Design review of a minibinder against prefoldin subunit 3

The target is prefoldin subunit 3 from Apatococcus.

Target sequence: MSSNEGEDEERTHTTLPRADFIEDVESYIAGSTVEEAIQKLRQHHELYSTAQQRLATQRARFMQKGPEIKATLSAVQLLTRQREKQETATFDFELTEEVFAKARVKPVDAVNLWLGANVMLEYTLEDATHLLESNLSVCLENLKSTESSLDLIKDFLTTTEVNIARLYNFEVLQRKQKKDVS

Starting binder sequence: QSFEELAKFLKLLANILNPNLEVELTKKKKGGKKPLATVIVKKKDFDTPQEFFAKIEKTVEDLLKQ

Predicted complex (target, then binder):
């Protein structure tokens, strides 16, 4: 009988340091200089800024993808209703006051969907509906998660900037106290 | 209602429906009911969606010049 206890789970390597408000500047610096402490915080600020840019790009991707999935789902739902009626679907557009467009779509039983990886597959209207509903739900969940991460990074950036300013002010006050004694 | 809205809708449909899409473009006098010109553009007549959209765009331009 062998034991599996103590075996670690695979670690995720994307971890950012926390940014906590520095309540006691003197204690934080102990053993180093204000310059060294500021430089460490500036390095953390750069890590946060890089993460913010990556997450913002990710958010933008989901913001674009969500409406595309919704539009495709709406089209499939409309095609489903048209198949039930066995009627050619028409859609009217006024392009200008003088030019009009009418799109016509004959009833269909299936659609082709591109869902990534350069593969387009044929789905029945029912299967397409289920797939698109699931993909929309996942997209919205990912968007919400990404926005929560961006809020956290914003807090880390703000806290780090405040901490840097406090270290700088501490140094200025030390120089003034030294000058006044002399 | 705008050409942008039509183009977005047609791009969506053209990617999932082939060849069952066609677009009828009509010019009418402002406020009139009688068509002055009608052109039908069928997706099946084109090798790519881009060619289909370009024909629609050109046709709209031509109708506006009349």
């Amino acid at each position: 009988m062998s034991s599996n206890e103590g075996e670690d789970e695979e670690r995720t390597h994307t971890t950012l340091p926390r940014a906590d408000f520095i309540e006691d500047v003197e204690s934080y610096i102990a053993g180093s200089t204000v310059e060294e402490a500021i430089q460490k915080l500036r390095q953390h600020h750069e890590l946060y800024s890089t993460a913010q840019q990556r997450l913002a790009t990710q958010r933008a991707r989901f913001m674009q993808k969500g409406p595309e999935i919704k539009a495709t789902l709406s089209a499939v739902q409309l095609l489903t209703r048209q198949r039930e009626k066995q009627e050619t679907a028409t859609f009217d557009f006024e392009l200008t006051e003088e030019v009009f467009a009418k799109a016509r779509v004959k009833p269909v039983d299936a659609v082709n969907l591109w869902l990534g990886a350069n593969v387009m597959l044929e789905y029945t209207l029912e299967d397409a509906t289920h797939l698109l509903e699931s993909n929309l739900s996942v997209c919205l969940e990912n968007l919400k998660s990404t926005e929560s991460s961006l809020d956290l990074i914003k807090d880390f950036l703000t806290t780090t900037e405040v901490n840097i300013a406090r270290l700088y002010n501490f140094e200025v006050l030390q120089r003034k106290q030294k000058k006044d004694v002399s | 209602q705008s050409f942008e809205e039509l183009a977005k809708f047609l791009k969506l449909l053209a990617n999932i429906l082939n060849p069952n899409l066609e677009v009828e473009l009509t010019k009418k006098k402002k406020g009139g009911k009688k068509p002055l010109a009608t052109v039908i553009v069928k997706k099946k007549d084109f090798d790519t969606p881009q060619e289909f959209f370009a024909k629609i765009e050109k046709t709209v331009e031509d109708l506006l010049k009349q």

Nothing here was measured experimentally: all structures and binding effects are computational predictions.

The first design puts Thr26Ser into the starting binder, which serves as the template until another design beats it, and the calculation shows no real change. Residue 26 lies in the binder's strand and makes a backbone hydrogen bond with target Phe100. Serine keeps that bond, so the methyl group of threonine appears dispensable. The template retains Thr26.

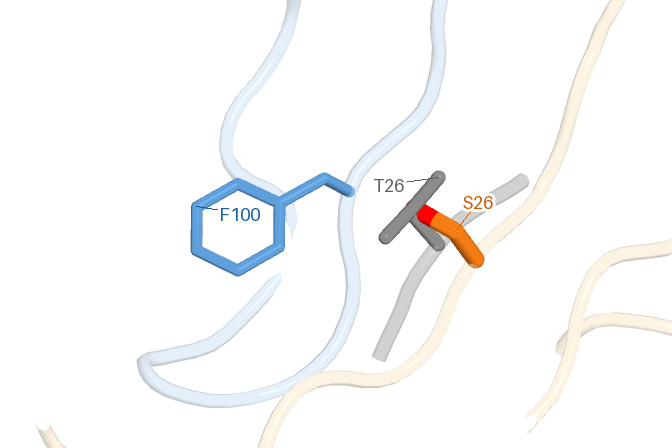
Thr26Ser beside target Phe100, with the old side chain in gray, the new one in orange and target residues in blue, as in all the close-ups. Dashes in these pictures mark polar contacts in a single prediction; only those that persist from model to model count as bonds in the text.

Asn15Phe/Leu17Met/Lys30Val performs about as well as the template in silico. In the binder's first helix, Asn15 only grazes target Asn112 and Met120, whereas phenylalanine lies against Trp114 and Met120. In the following loop, methionine covers the same hydrophobic target residues as leucine: Leu79, Val105 and Val108. Val30 gives up the lysine's salt bridge to target Glu97 and rests on Glu98 instead. Gains and losses may cancel, or each may be small, and none of the mutations is kept.

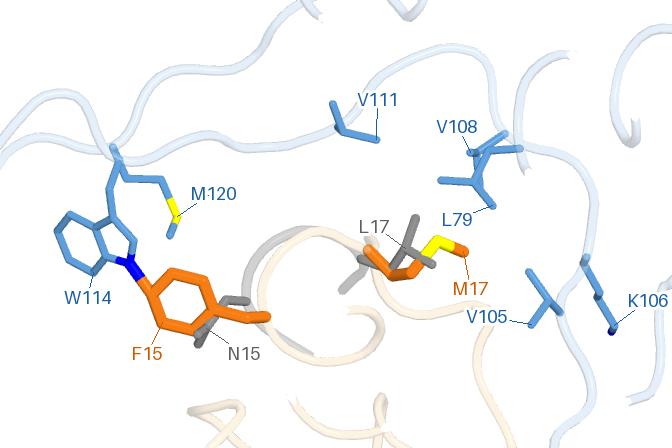
Leu17Met and Asn15Phe among target Leu79, Val105, Val108, Trp114, Met120 and their neighbours.

With Glu24Val, the predicted result is essentially unchanged. This strand position keeps its backbone hydrogen bond to target Lys102, while its salt bridge to target Arg104 gives way to simple packing. Binder Glu22 now pairs with the arginine, which may make up for the missing charge, and valine is generally comfortable in a strand. Glu24 stays.

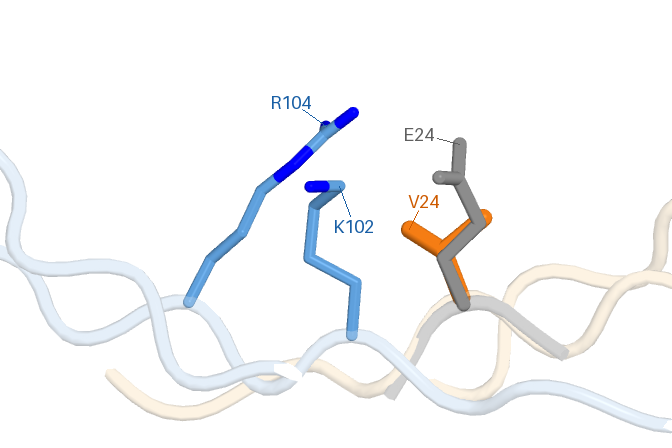
Glu24Val with target Lys102 and Arg104.

The calculation is indifferent to Glu5Asp. Both acids sit in the first helix at the margin of the interface, hardly reaching target Phe93, so shortening the side chain has little to disturb. Binder Gln1 comes to lie against Phe93 without evident benefit, and the template is unchanged.

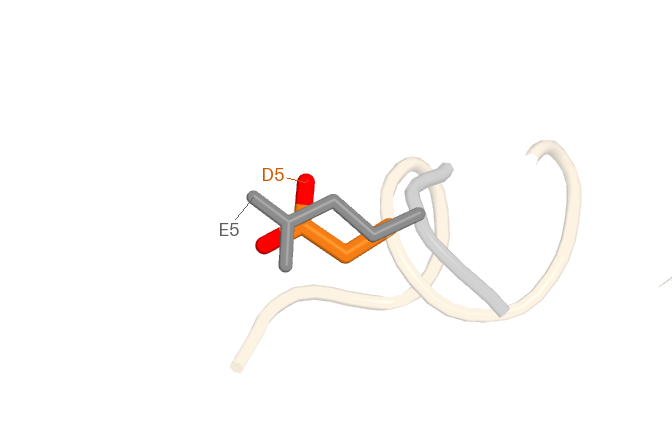
Glu5Asp, with no target residue near enough to be drawn.

Asn20Asp/Leu25Tyr/Thr26Asn underperforms in silico. In the loop before the binder's strand, Asn20 rests on target Val108, but aspartate finds no lasting partner. Tyr25 keeps the leucine's contact with target Ala101 and also reaches Leu95, while Asn26 preserves the backbone bond to Phe100. Some new contacts form elsewhere, but binder Leu17, Val23 and Leu63 come away from target Leu79, Ala103 and Val99, respectively. A charge beside a hydrophobic residue or a bulky ring on the strand could unsettle the fit, though the three mutations cannot be separated. All are dropped.

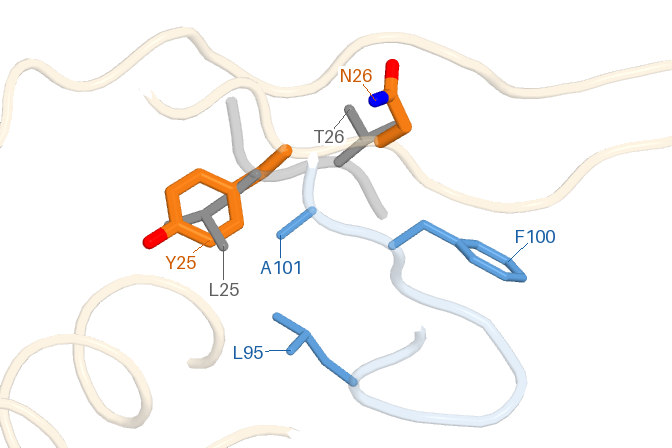
Leu25Tyr and Thr26Asn near target Leu95, Phe100 and Ala101.

Phe3Glu brings neither a predicted gain nor a loss. Near the start of the first helix, Phe3 leans on Leu95 in a target loop, and glutamate does the same. That an acid can replace an aromatic ring suggests the contact is exposed or contributes little. It is not adopted.

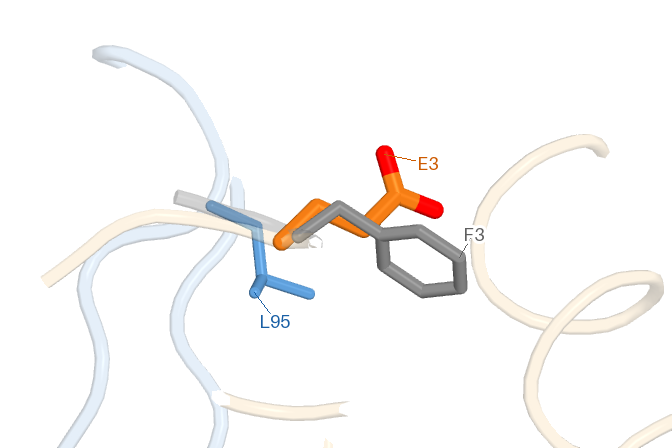
Phe3Glu next to target Leu95.

Phe3Tyr comes out level with the template in the calculation. The ring still meets target Leu95, and its added hydroxyl finds no hydrogen-bond partner on the target. Binder Phe9 picks up a contact with target Ala103, to no clear advantage, so phenylalanine remains.

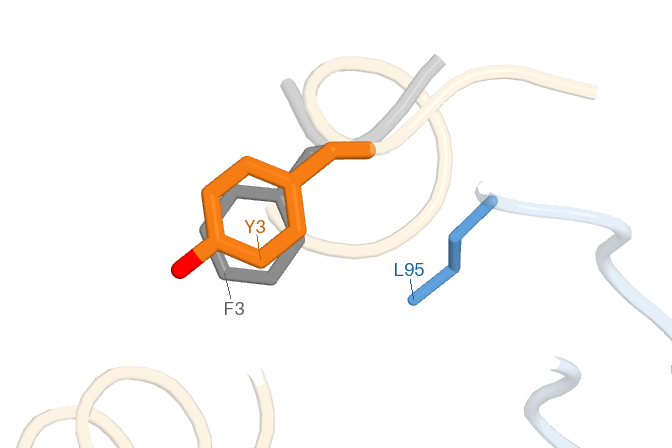
Phe3Tyr next to target Leu95.

For Phe3Met, the computed outcome is again about even. The flexible, hydrophobic side chain takes over the contact with target Leu95. Aromatic, acidic and sulfur-containing residues all serve similarly here, so the target seems to ask little of position 3. The template stands.

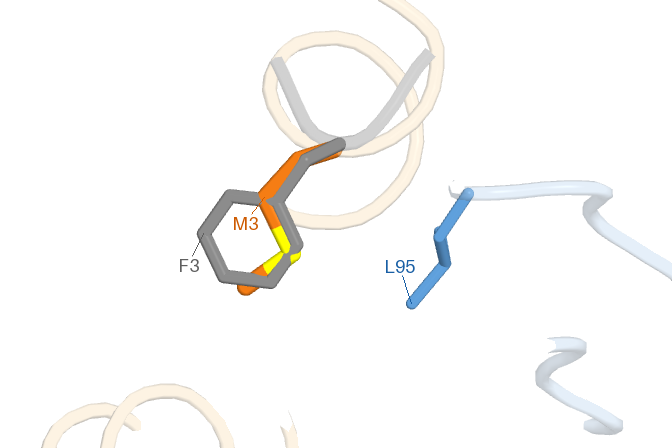
Phe3Met next to target Leu95.

Glu24Pro is strongly disfavored by the calculation. Glutamate provides a backbone hydrogen bond to target Lys102 and a salt bridge to Arg104; with proline, the binder cannot be placed on the target with any confidence. Since valine gives up the same salt bridge harmlessly, the likely cause is the backbone. Proline has no amide hydrogen to donate and its ring restricts the chain, both of which work against pairing with a target strand. The mutation is rejected.

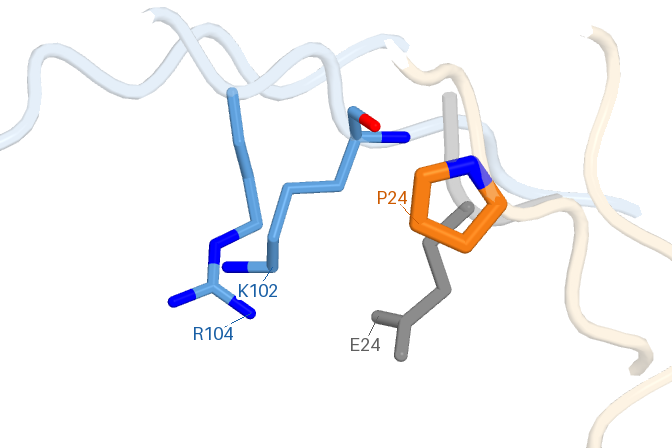
Glu24Pro with target Lys102 and Arg104.

Gln1Gly/Leu12Pro/Leu64Glu gives a large predicted gain. Gln1 only brushes target Leu95, and glycine makes no persistent contact. Leu12, in the first helix, lies against Ala71, Thr72 and Ala75 of a target helix; proline keeps the alanines and leaves Thr72. In the binder's second helix, Glu64 stays on target Thr96 but lacks the leucine's contact with Val99.

Each mutated position thus touches less of the target. However, binder Leu13 now settles against target Ala75 and Leu79, and Glu22 against Arg104, while Leu17 leaves Val105. Proline usually disrupts a helix, but here its compact ring or a local bend may let the neighbouring leucine approach the target. That is an inference, and no single mutation can be credited. This design becomes the template, carrying all three.

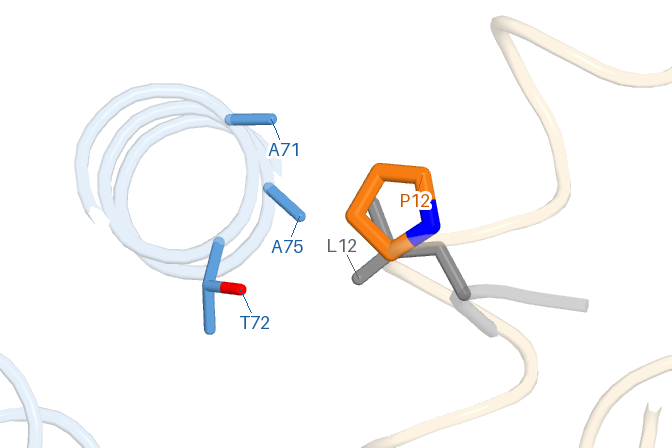
Leu12Pro facing target Ala71, Thr72 and Ala75.

On the new template, Asn18Thr makes no appreciable difference in silico. Asn18, in the loop after the first helix, has no stable contact with the target, and threonine only skims target Asn112. Binder Glu22 gains a salt bridge to target Arg104 and Glu24 packs against it, without improving the outcome. Asn18 is retained.

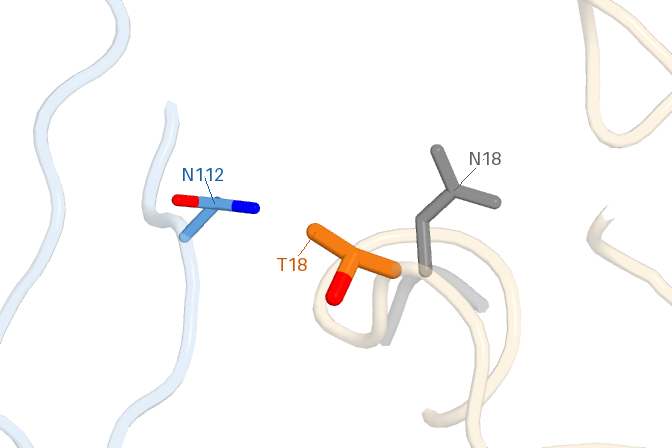
Asn18Thr near target Asn112.

Pro19Ser outperforms the template in silico. Neither residue holds a contact with the target from this loop position, so direct interactions do not explain the gain. Elsewhere, binder Leu10 reaches target Ala103, Glu64 hydrogen-bonds to Thr96, and Glu22 trades packing on Arg104 for a salt bridge. Binder Leu6 and Pro12 lose touch with target Ala101 and Ala75, respectively. Serine may free the loop so that the helix and strand on either side seat better. Ser19 is carried into the template.

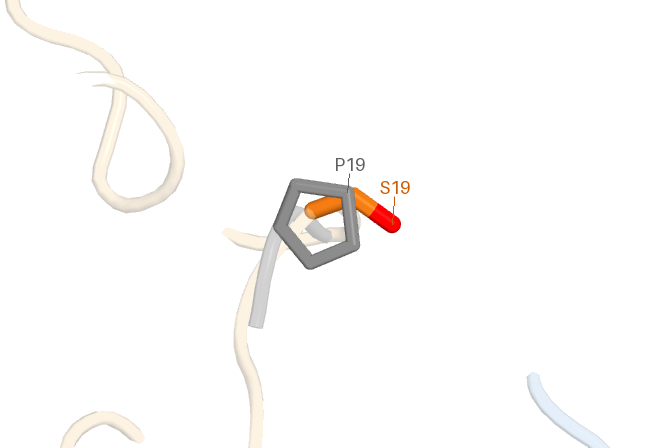
Pro19Ser, with no target residue close enough to appear.

Glu5Asn/Pro12Ala/Asn20Asp leads to a large predicted loss. Asn5 lacks even the glutamate's faint contact with target Phe93, and Ala12 loses the proline's hold on Ala71. In the template, Asn20 makes a backbone hydrogen bond with target Lys106, packs against Lys106 and Val108, and hydrogen-bonds to the backbone of Pro107. Aspartate keeps only the interactions with Lys106. Binder Leu10 and Leu17 also separate from target Ala103 and Leu79.

The asparagine amide can donate a hydrogen bond to a backbone carbonyl, which a charged aspartate cannot. Both designs containing Asp20 are disfavored, making it a reasonable suspect, but it is never tested alone and removing Pro12 could matter as much. The template keeps all three of its residues.

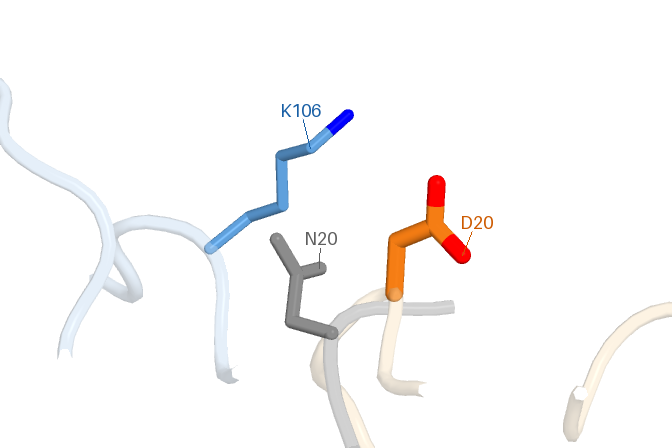
Asn20Asp beside target Lys106, with the old binder laid onto the new pose.

Lys27His is neutral in the calculation. At the end of the binder's strand, Lys27 packs against target Glu98 and forms a salt bridge with it. Histidine keeps the packing and offers a hydrogen bond instead, while binder Lys28 slips off target Phe100. A polar partner for this acidic loop seems sufficient, even without a full positive charge. Lys27 stays.

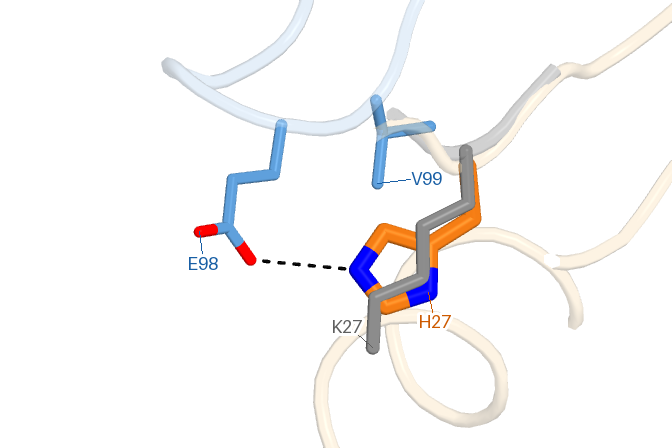
Lys27His with target Glu98 and Val99.

Leu6Val matches the template in silico. Leu6 extends from the first helix onto target Phe93 and Leu95, and the smaller valine still reaches both, apparently preserving enough hydrophobic cover. Binder Gly1 gains a backbone hydrogen bond to target Leu95 and Val60 packs against that residue, while Glu64 loses its hydrogen bond to Thr96. With no net gain, leucine is kept.

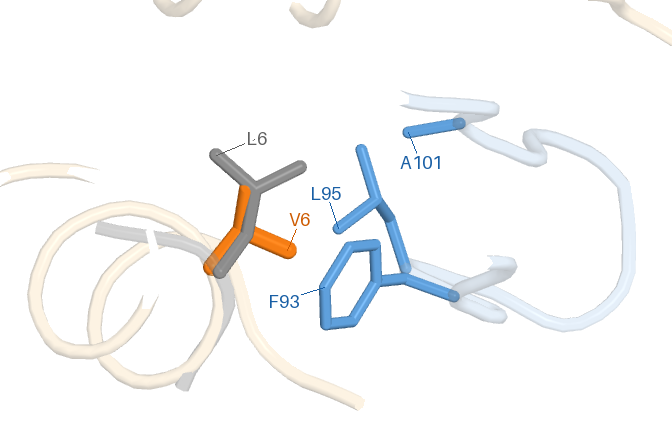
Leu6Val among target Phe93, Leu95 and Ala101.

Glu64Leu, which restores the starting residue, leaves the prediction about where it was. Leucine gives up the hydrogen bond to target Thr96 but packs against both Thr96 and Val99, and binder Lys27 loses its salt bridge to target Glu98. Either polar or hydrophobic contact seems acceptable here. This suggests that the earlier gain from Gln1Gly/Leu12Pro/Leu64Glu owes more to the other two mutations, although the template has since acquired Ser19. Glu64 remains.

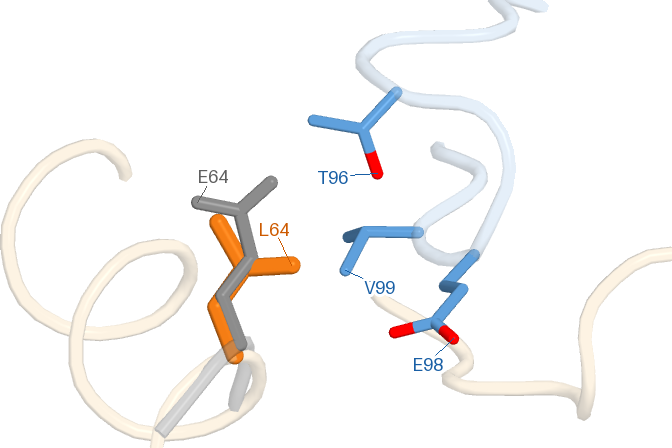
Glu64Leu near target Thr96, Glu98 and Val99.

Glu24Arg is neither favored nor disfavored by the calculation. Reversing the charge removes the salt bridge and packing with target Arg104, yet the backbone hydrogen bond to Lys102 survives. Glutamate, valine and arginine are all tolerated where proline is not, which supports the view that this position matters mainly through its backbone. The template is left as it is.

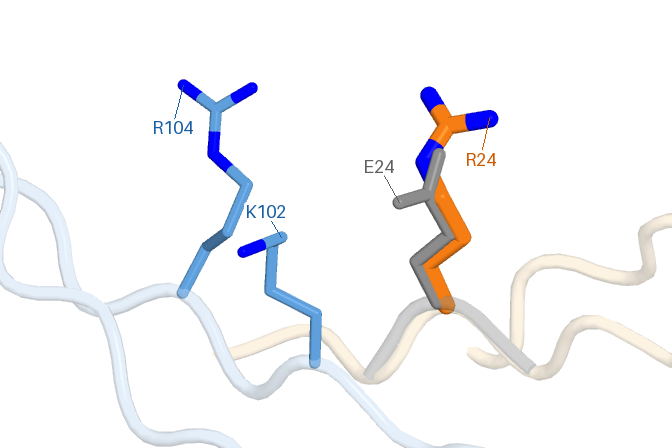
Glu24Arg with target Lys102 and Arg104.

Leu6Gln/Leu21Phe/Lys30Arg underperforms by a wide margin in silico. Gln6 leaves target Phe93 and Leu95 and only grazes Thr90, Phe91 and Asp92. At the start of the strand, Phe21 packs against target Val105, which leucine hardly reaches. Arg30 keeps its charge but loses the lysine's contacts with target Glu97 and Glu98, including the salt bridge.

The binder also shifts: its Phe9 moves from target Phe93 to Ser74, Ala75 and Leu78, Leu10 leaves Ala103, and Asn20 loses its backbone bond to Lys106. A polar amide on the hydrophobic patch is a plausible cause, given that valine is tolerated at position 6, but the other mutations may share the blame. None is adopted.

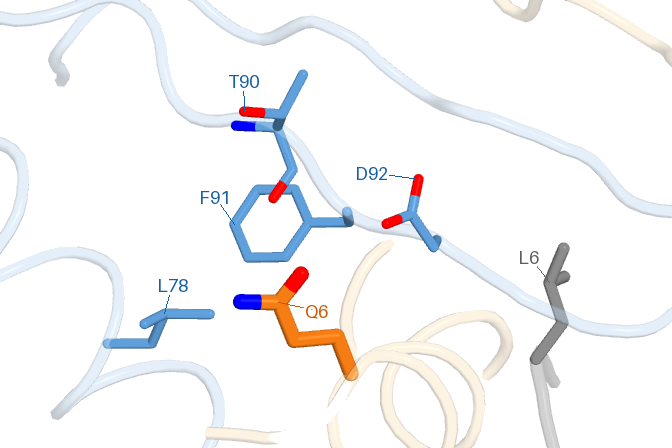
Leu6Gln near target Leu78, Thr90, Phe91 and Asp92, with the old binder laid onto the new pose.

The best design overall carries Gln1Gly/Leu12Pro/Pro19Ser/Leu64Glu. It far outperforms the starting binder in silico, and its interface is predicted with confidence.

Final binder sequence: GSFEELAKFLKPLANILNSNLEVELTKKKKGGKKPLATVIVKKKDFDTPQEFFAKIEKTVEDLEKQ

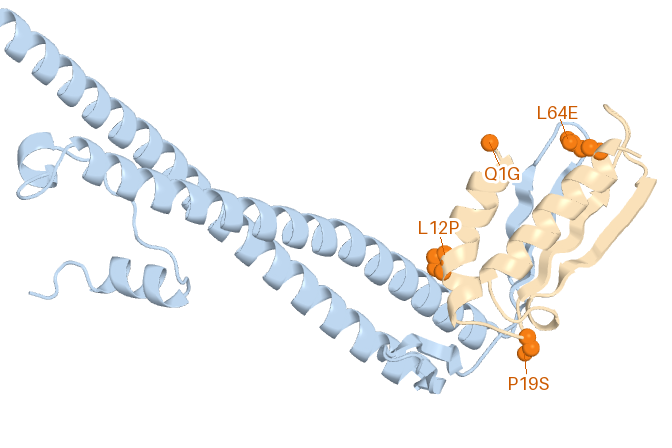
The whole final complex, with the target in pale blue, the binder in pale orange and the side chains that differ from the start as orange spheres.

The predictions favor a binder that pairs a strand with this target, using the backbone of binder residues 22, 24, 26 and 28 to bond with target Arg104, Lys102, Phe100 and Glu98. Side chains can vary at 24 and 26, but proline at 24 should be avoided. The salt bridges along this edge look individually negotiable.

Beside the strand, the modelled interface relies on hydrophobic side chains. Binder Leu6 and Phe9 cover target Phe91, Phe93 and Leu95, while Leu13, Ile16 and Leu17 gather around Leu79, with Ile16 also making a backbone bond to Asn112. Binder Leu10, Val23 and Leu25 meet target Ala103 and Ala101, and Val60 and Leu63 meet Val99. Leucine or valine suits position 6, whereas positions 3 and 64 accept both hydrophobic and acidic residues.

The calculations also favor serine over proline at 19, and support keeping Pro12 against target Ala71 and the neutral amide of Asn20 against the loop from Lys106 to Val108. Glutamine at 6, alanine at 12 and aspartate at 20 are best avoided, with the caveat that each is disfavored only in combination with other mutations.